A phenylalanine on a helix of the target, a eukaryotic thioredoxin domain-containing protein, lies amid a patch of alanines, prolines and lysines. A helical minibinder of 71 residues is modelled against this patch. All structures here are computed, and every verdict on binding is a prediction rather than a measurement.

Target sequence: MAVVDITSKDQFDALVKTTPYVALQAHATWCGPCKAISPFFSKHATSLAVPGVYTFARFDTDEVPDLAFELGIRSIPAFFFFEDGDKAENLAGANPAALKKLADGFGEKAKEKAGPAAAAEEKTEEGTAFTTTENF

Starting binder: DEEEREEAEELLEEMLELQFEYLDEGEDELVQEFFQYYIYWRDKAARGDVSLDELRRVIRRYREVLDRLRQ

Predicted starting complex, target first:
């Protein structure tokens, strides 16, 4: 899944209200280390995101300064992991291994939370075609 | 020139892909070291301070380290 671009605080507030886990990257276009770490964050989004359960998002601190202020950001890049609407973990600075560790940890939680629903969806894709009442 | 800039960007992309391989191998400390060098070289290339030959040499060194880890 692709990283969601956050362009307003209201958009982000709505996202964390409806999504159990949200990973958020704070960046700016002038920030070299932000540019260097962003592909790692995007790779994690591709490999770990779970629709409706675990979403990866990013915002530009110059475009959404009210969100940056609310998060207390003093330096970028910065990463925040939300669980059920509350900030659960953060990471300051561009550290690929630390980012991966946090992203993977919340990925495991997301898989566990999505387990029955995700298993049912996967089973439906493979098995339901043989037993459903849907049209052929 | 523009051609050299384009090739430098391609080489930096190759460095990025190589770092993904290190991260996938679980070499956390080594990945962190390479990432700091990657930032350094990205910054130099953006200012026009690095040659294509030097970028190629750096990439070759990183690949050699990865190859040894995979043996």
């Amino acid at each position: 899944m692709a990283v969601v671009d956050i362009t307003s605080k209201d958009q982000f507030d709505a996202l964390v209200k409806t999504t159990p886990y949200v990973a958020l990257q704070a960046h700016a276009t002038w920030c070299g280390p932000c540019k260097a770490i962003s592909p790692f964050f995007s790779k994690h989004a591709t490999s770990l995101a779970v629709p409706g359960v675990y979403t990866f998002a990013r915002f530009d601190t110059d475009e959404v300064p009210d969100l940056a202020f609310e998060l207390g950001i003093r330096s970028i890049p910065a990463f925040f992991f939300f669980e059920d609407g509350d900030k659960a973990e953060n990471l300051a600075g561009a550290n690929p291994a630390a980012l991966k560790k946090l992203a993977d940890g919340f990925g495991e939680k997301a898989k566990e939370k999505a387990g029955p629903a995700a298993a049912a969806e996967e089973k439906t894709e493979e098995g339901t075609a043989f037993t459903t009442t849907e049209n052929f | 020139d523009e051609e050299e800039r384009e090739e430098a960007e391609e080489l930096l992309e190759e460095m990025l892909e190589l770092q993904f391989e290190y991260l996938d191998e679980g070499e956390d400390e080594l990945v962190q070291e390479f990432f700091q060098y990657y930032i350094y070289w990205r910054d130099k290339a953006a200012r026009g301070d690095v040659s294509l030959d030097e970028l190629r040499r750096v990439i070759r060194r990183y690949r050699e380290v990865l190859d040894r880890l995979r043996q």

The binder's first helix sets Leu16, Gln19, Phe20 and Leu23 around that phenylalanine, the target's Phe40. Its second helix brings Phe35 to the same ring, while Asp28, Gln32, Tyr38 and Ile39 touch the target's Ala97, Asn95, Ala36 and Pro33, respectively. Each candidate mutates the parent, meaning the best binder so far, and is compared with it.

## Candidate 1

Q: The binder's Arg42, on the second helix, only grazes the target's Gly32, Lys35 and Ala36. What does Arg42→Leu do?

A: It is predicted to strengthen binding greatly, and this becomes the parent. Leu42 packs against Ala36, and the binder's Leu23 gains the target's Ala97. A nonpolar side chain probably covers alanine's methyl group better than a charged one, and it removes a positive charge near Lys35.

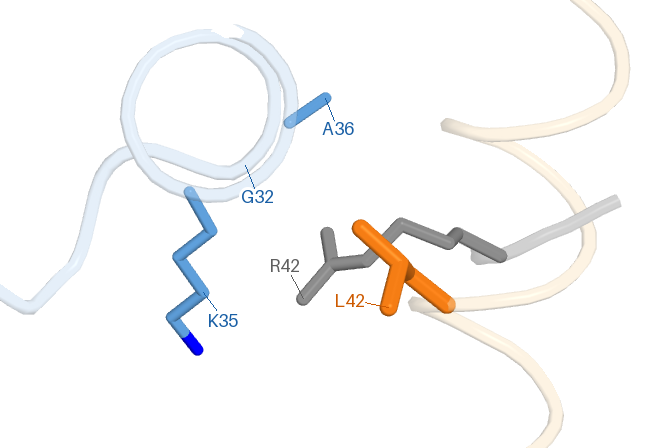
Arg42→Leu beside the target's Gly32, Lys35 and Ala36, with the old side chain gray, the new one orange and target residues blue. Only one of the repeated predictions is pictured each time, with dashes for its possible hydrogen bonds; the text follows the consensus of the predictions, so the two can differ.

## Candidate 2

Q: The binder's Leu23 touches the target's Phe40, Pro96, Ala97 and Lys100, and its Phe35 touches Ala36, Ile37, Phe40, Ala94 and Pro96. How does Leu23→Val + Phe35→Asp fare?

A: By the model, it is far less likely to bind, and no reliable pose emerges. Burying aspartate's charge among nonpolar groups is probably costly, and valine has less reach, but the pair cannot separate these effects.

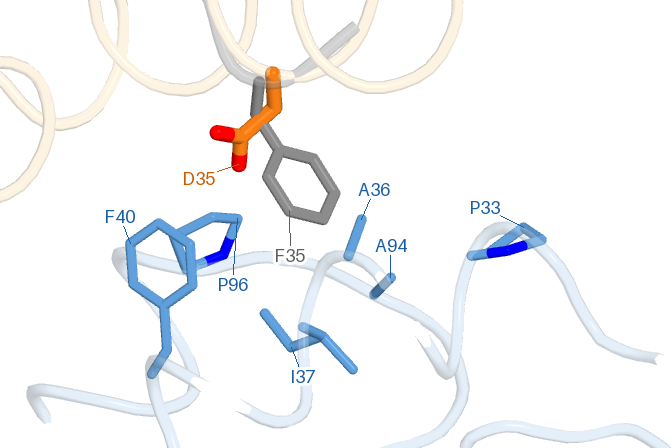
Phe35→Asp laid onto the parent's pose, with the target's Pro33, Ala36, Ile37, Phe40, Ala94 and Pro96.

## Candidate 3

Q: Leu16, on the binder's first helix, rests on the target's Pro39 and Phe40. What follows from Leu16→Phe?

A: The predicted effect is strongly negative. Phe16 touches the same residues, so the contacts do not explain the loss. Perhaps a rigid ring fits this space poorly.

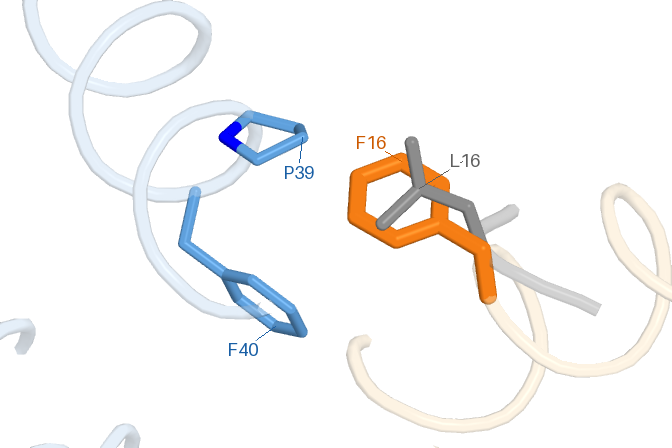
Leu16→Phe with the target's Pro39 and Phe40.

## Candidate 4

Q: Glu29, on the binder's second helix, has no lasting contact with the target. Does the charge reversal Glu29→Arg matter?

A: Predicted binding is about the same, so the parent stays. Arg29 finds no partner either, which probably makes its charge unimportant.

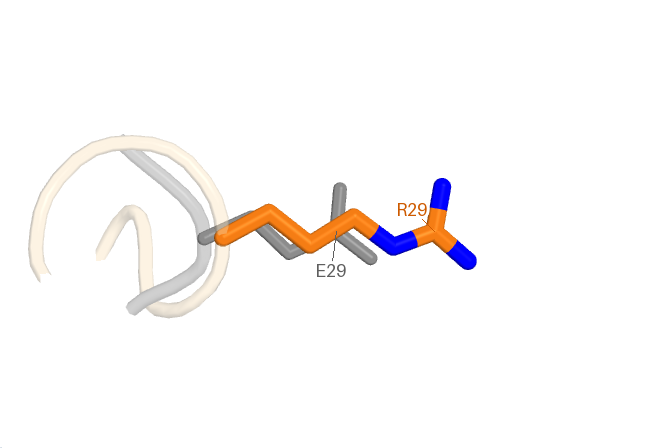
Glu29→Arg, with no target residue close enough to draw.

## Candidate 5

Q: The binder's Tyr38 lies against the target's Ala36. What happens with Tyr38→Arg?

A: The mutation is predicted to destabilize the complex severely, and the binder's placement becomes uncertain. Arginine probably cannot replace the ring's broad cover over alanine, and it may repel the target's nearby Lys35.

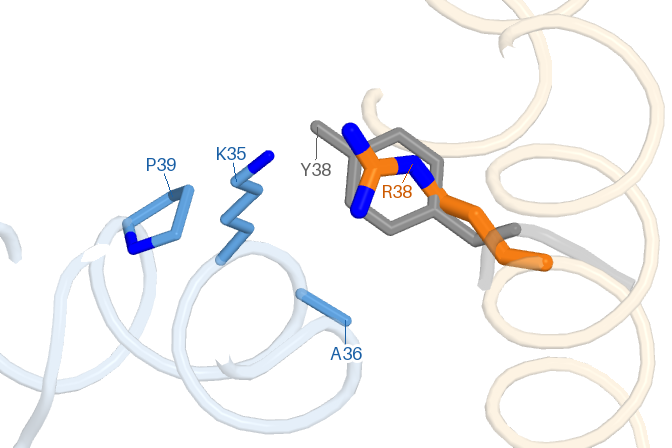
Tyr38→Arg with the target's Lys35, Ala36 and Pro39.

## Candidate 6

Q: The binder's Leu23 bridges the target's Phe40 and the stretch bearing Pro96, Ala97 and Lys100. How does Leu23→Tyr compare?

A: It is predicted to weaken binding. Tyr23 loses Ala97 but reaches Lys43 and His44, hydrogen bonding to His44 and the backbone of Pro96. The binder's Asp24 forms a salt bridge with Lys43 and its Val31 meets Pro96, while its Ile39 leaves Pro33. The larger ring may shift the binder, costing more than the new bonds repay.

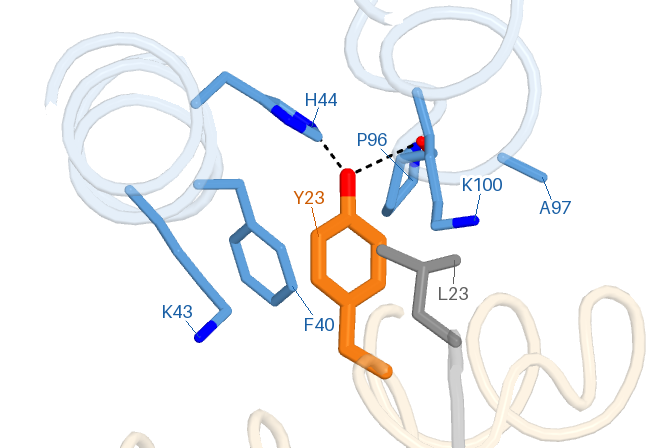
Leu23→Tyr among the target's Phe40, Lys43, His44, Pro96, Ala97 and Lys100.

## Candidate 7

Q: The binder's Leu42 covers the target's Ala36. What comes of Leu42→Val?

A: Binding becomes much less likely, by the model. Val42 makes no stable target contact, and the binder's Ile39 loses Pro33, although its Val31 picks up Pro96. Being nonpolar seems insufficient here without the length to reach Ala36.

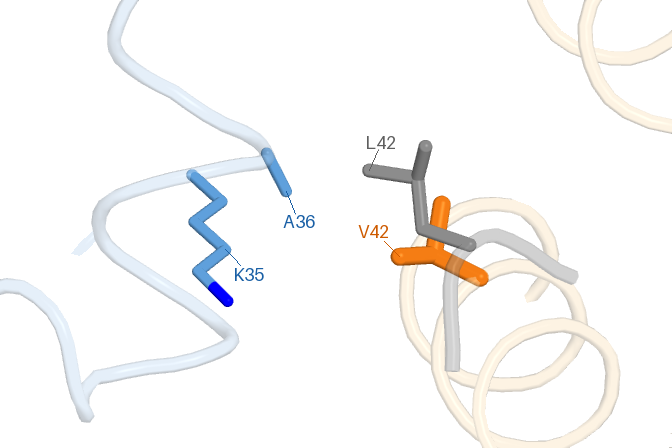
Leu42→Val near the target's Lys35 and Ala36.

## Candidate 8

Q: The binder's Gln19 leans on the target's Phe40, while Leu55, on its third helix, has no regular target contact. What is the effect of Gln19→Met + Leu55→Gly?

A: The pair is predicted to stabilize the complex and is carried forward in the new parent. Met19 still touches Phe40, and Gly55 stays off the target. Methionine plausibly suits an aromatic face better than a polar amide does, but neither mutation is tested alone.

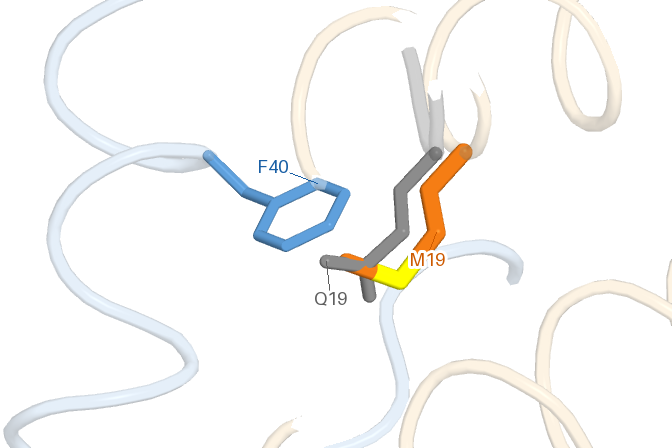
Gln19→Met beside the target's Phe40.

## Candidate 9

Q: The binder's Leu23 still contacts the target's Phe40, Pro96, Ala97 and Lys100. What does the isomer swap Leu23→Ile bring?

A: Predicted binding weakens sharply. Ile23 keeps its other partners but loses Phe40, while the binder's Phe20 gains His44. Isoleucine branches nearer the backbone, so this result and the tyrosine one suggest that leucine's particular shape matters.

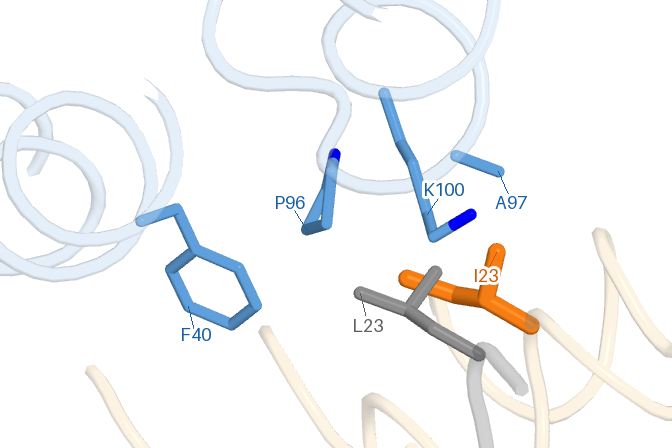
Leu23→Ile with the target's Phe40, Pro96, Ala97 and Lys100.

## Candidate 10

Q: Trp41, on the binder's second helix, makes no lasting target contact. Does Trp41→Phe change anything?

A: The candidate is more likely to bind, by the model, and takes over as parent. Phe41 is also off the target, so contacts offer no explanation. The smaller ring might help the binder's own helices settle together.

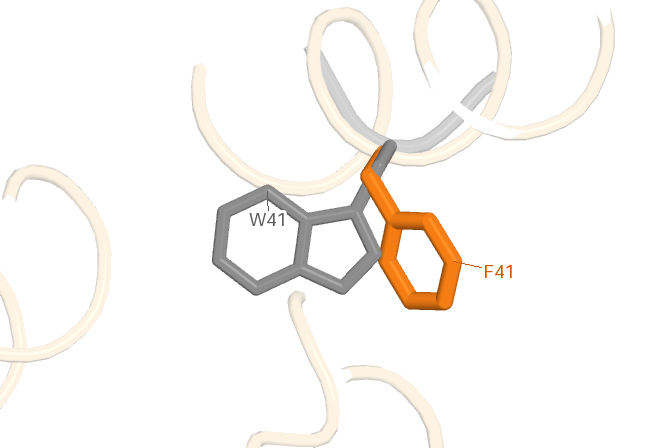
Trp41→Phe, with no target residue within drawing range.

## Candidate 11

Q: The binder's Phe20 sits against the target's Phe40 and Lys43. How does Phe20→Leu turn out?

A: The predicted effect is negative. Leu20 keeps both partners, leaving the cause unclear. A flat ring may meet Phe40 and the lysine's carbon chain more fully.

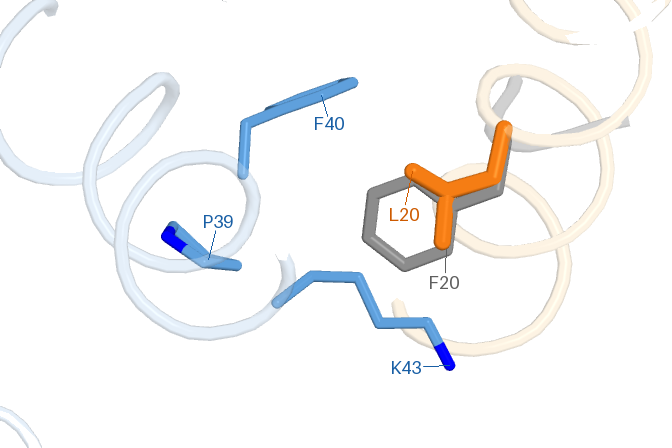
Phe20→Leu with the target's Pro39, Phe40 and Lys43.

## Candidate 12

Q: Glu3 and Glu10, on the binder's first helix, lack steady target partners. What about Glu3→Gly + Glu10→Arg?

A: The predicted effect is roughly neutral, and the parent is kept. Neither new residue engages the target, which is probably why the added net positive charge counts for little.

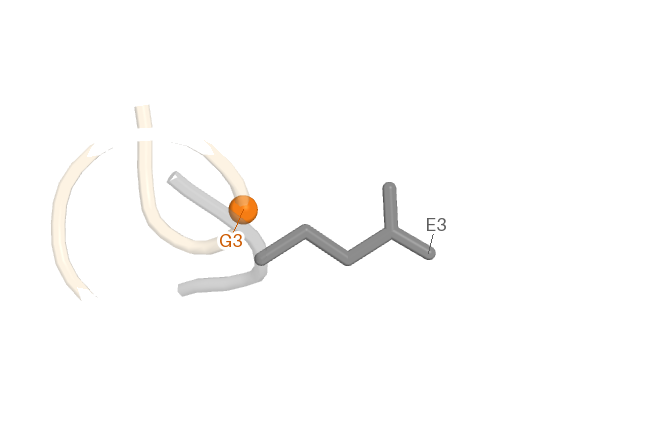
Glu3→Gly, with no target residue near enough to show.

## Candidate 13

Q: The binder's Phe35 nestles among the target's Ala36, Ile37, Phe40, Ala94 and Pro96. What does adding a hydroxyl, Phe35→Tyr, do?

A: It is predicted to destabilize the complex greatly. The partners are unchanged and do not reveal why. The hydroxyl may be crowded, or buried without a hydrogen bond, which would agree with the aspartate candidate in suggesting that this pocket disfavors polar groups.

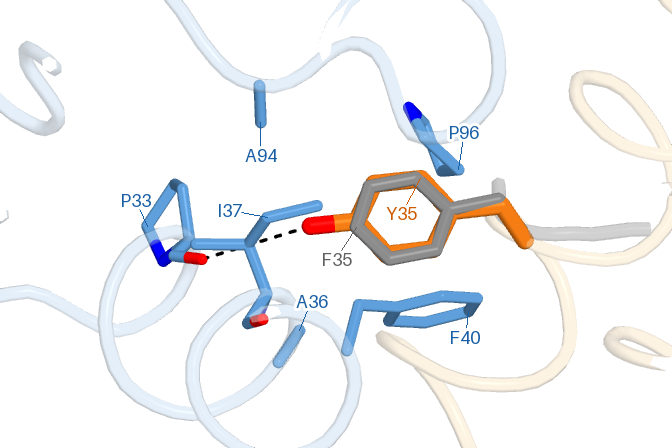
Phe35→Tyr with the target's Pro33, Ala36, Ile37, Phe40, Ala94 and Pro96.

## Candidate 14

Q: Arg61, on the binder's third helix, has no persistent target contact. How does the model respond to Arg61→Glu?

A: Predicted binding hardly changes, and the parent stands. Glu61 likewise stays clear of the target, probably too far away for its charge to matter.

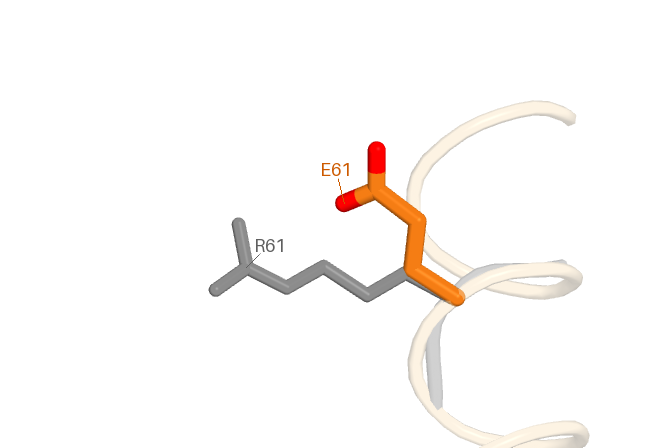
Arg61→Glu, with no target residue close enough to appear.

## Candidate 15

Q: Neither Glu10, on the binder's first helix, nor Lys44, on its second, holds a target contact. What results from Glu10→Arg + Lys44→Gln?

A: The candidate is about as likely to bind as the parent, by the model, and is not adopted. Both positions remain outside the interface, where such polar swaps seem to be tolerated.

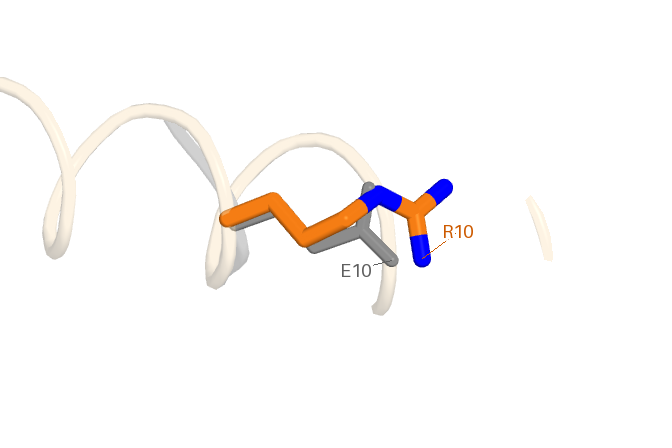
Glu10→Arg, with no target residue in drawing distance.

## Candidate 16

Q: The binder's Leu16 spans the target's Pro39 and Phe40. Where does Leu16→Met lead?

A: It is predicted to weaken binding greatly. Met16 retains Pro39 but loses Phe40. Since phenylalanine also fares poorly here, the site seems to favor leucine's compact fork over either a ring or a flexible chain.

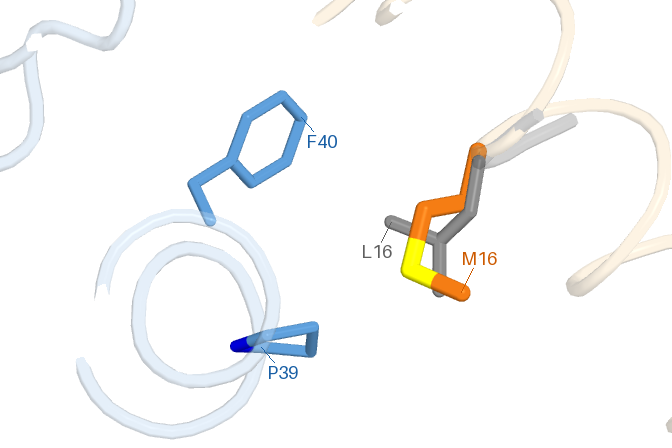
Leu16→Met beside the target's Pro39 and Phe40.

## Candidate 17

Q: On the binder's second helix, Val31 brushes the target's Ala97 and Tyr38 rests on Ala36. How does Val31→Gly + Tyr38→Ile fare?

A: The predicted effect is heavily negative. Gly31 has no stable contact, and Ile38 only skims Ala36. The binder's Met19 gains Pro96 and its Gln32 gains Ala97, but Leu16 loses Phe40 and Leu23 loses Lys100. Removing the ring may again uncover Ala36, and glycine may loosen the helix, so neither mutation can be singled out.

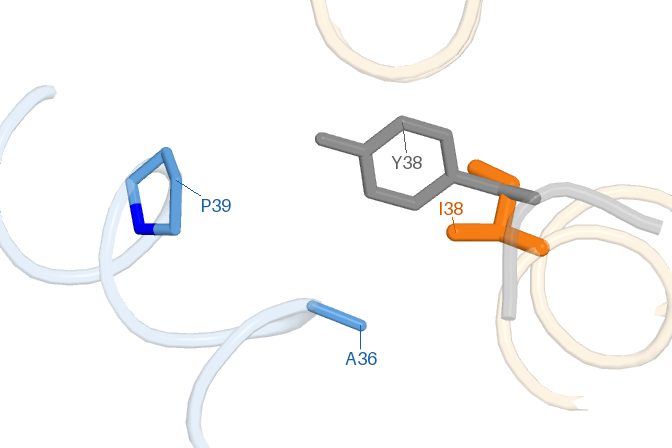
Tyr38→Ile with the target's Ala36 and Pro39.

## What the predictions favor

The best design is candidate 10, carrying Gln19→Met + Trp41→Phe + Arg42→Leu + Leu55→Gly. Its interface is modelled with confidence, and it is predicted to bind far better than the starting binder.

Final binder: DEEEREEAEELLEEMLELMFEYLDEGEDELVQEFFQYYIYFLDKAARGDVSLDEGRRVIRRYREVLDRLRQ

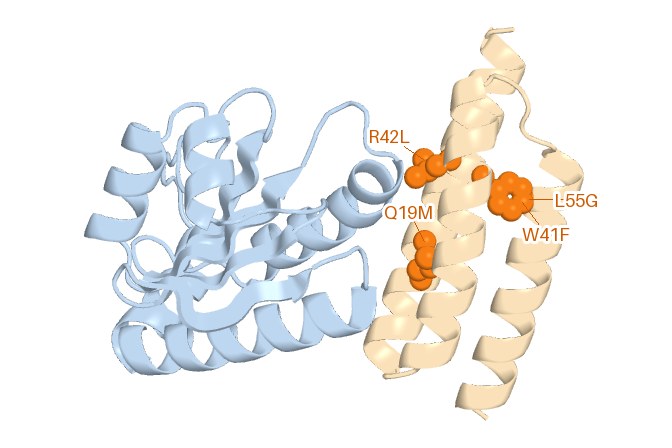
The whole final complex, with the target pale blue, the binder pale orange and side chains that differ from the start as orange spheres.

The predictions favor closely fitted, largely nonpolar cover for the target's Phe40 and Ala36. Around Phe40, that means leucines at binder positions 16 and 23, phenylalanines at 20 and 35, and possibly methionine at 19. Leu23 and Phe35 also tie this surface to the target's Pro96. Over Ala36, the model prefers tyrosine's ring at 38 and leucine's reach at 42. The binder's Asp28 and Gln32 complete the rim at Ala97 and Asn95, though neither is varied.

Away from the interface, phenylalanine is preferred to tryptophan at 41, and the charge changes tried make little predicted difference. Avoid polar groups at 35, arginine at 38 or 42, and side chains that branch near the backbone at 23 or 42. Even similar nonpolar replacements at 16, 20 and 23 weaken predicted binding, so preserve the fit there before seeking extra hydrogen bonds.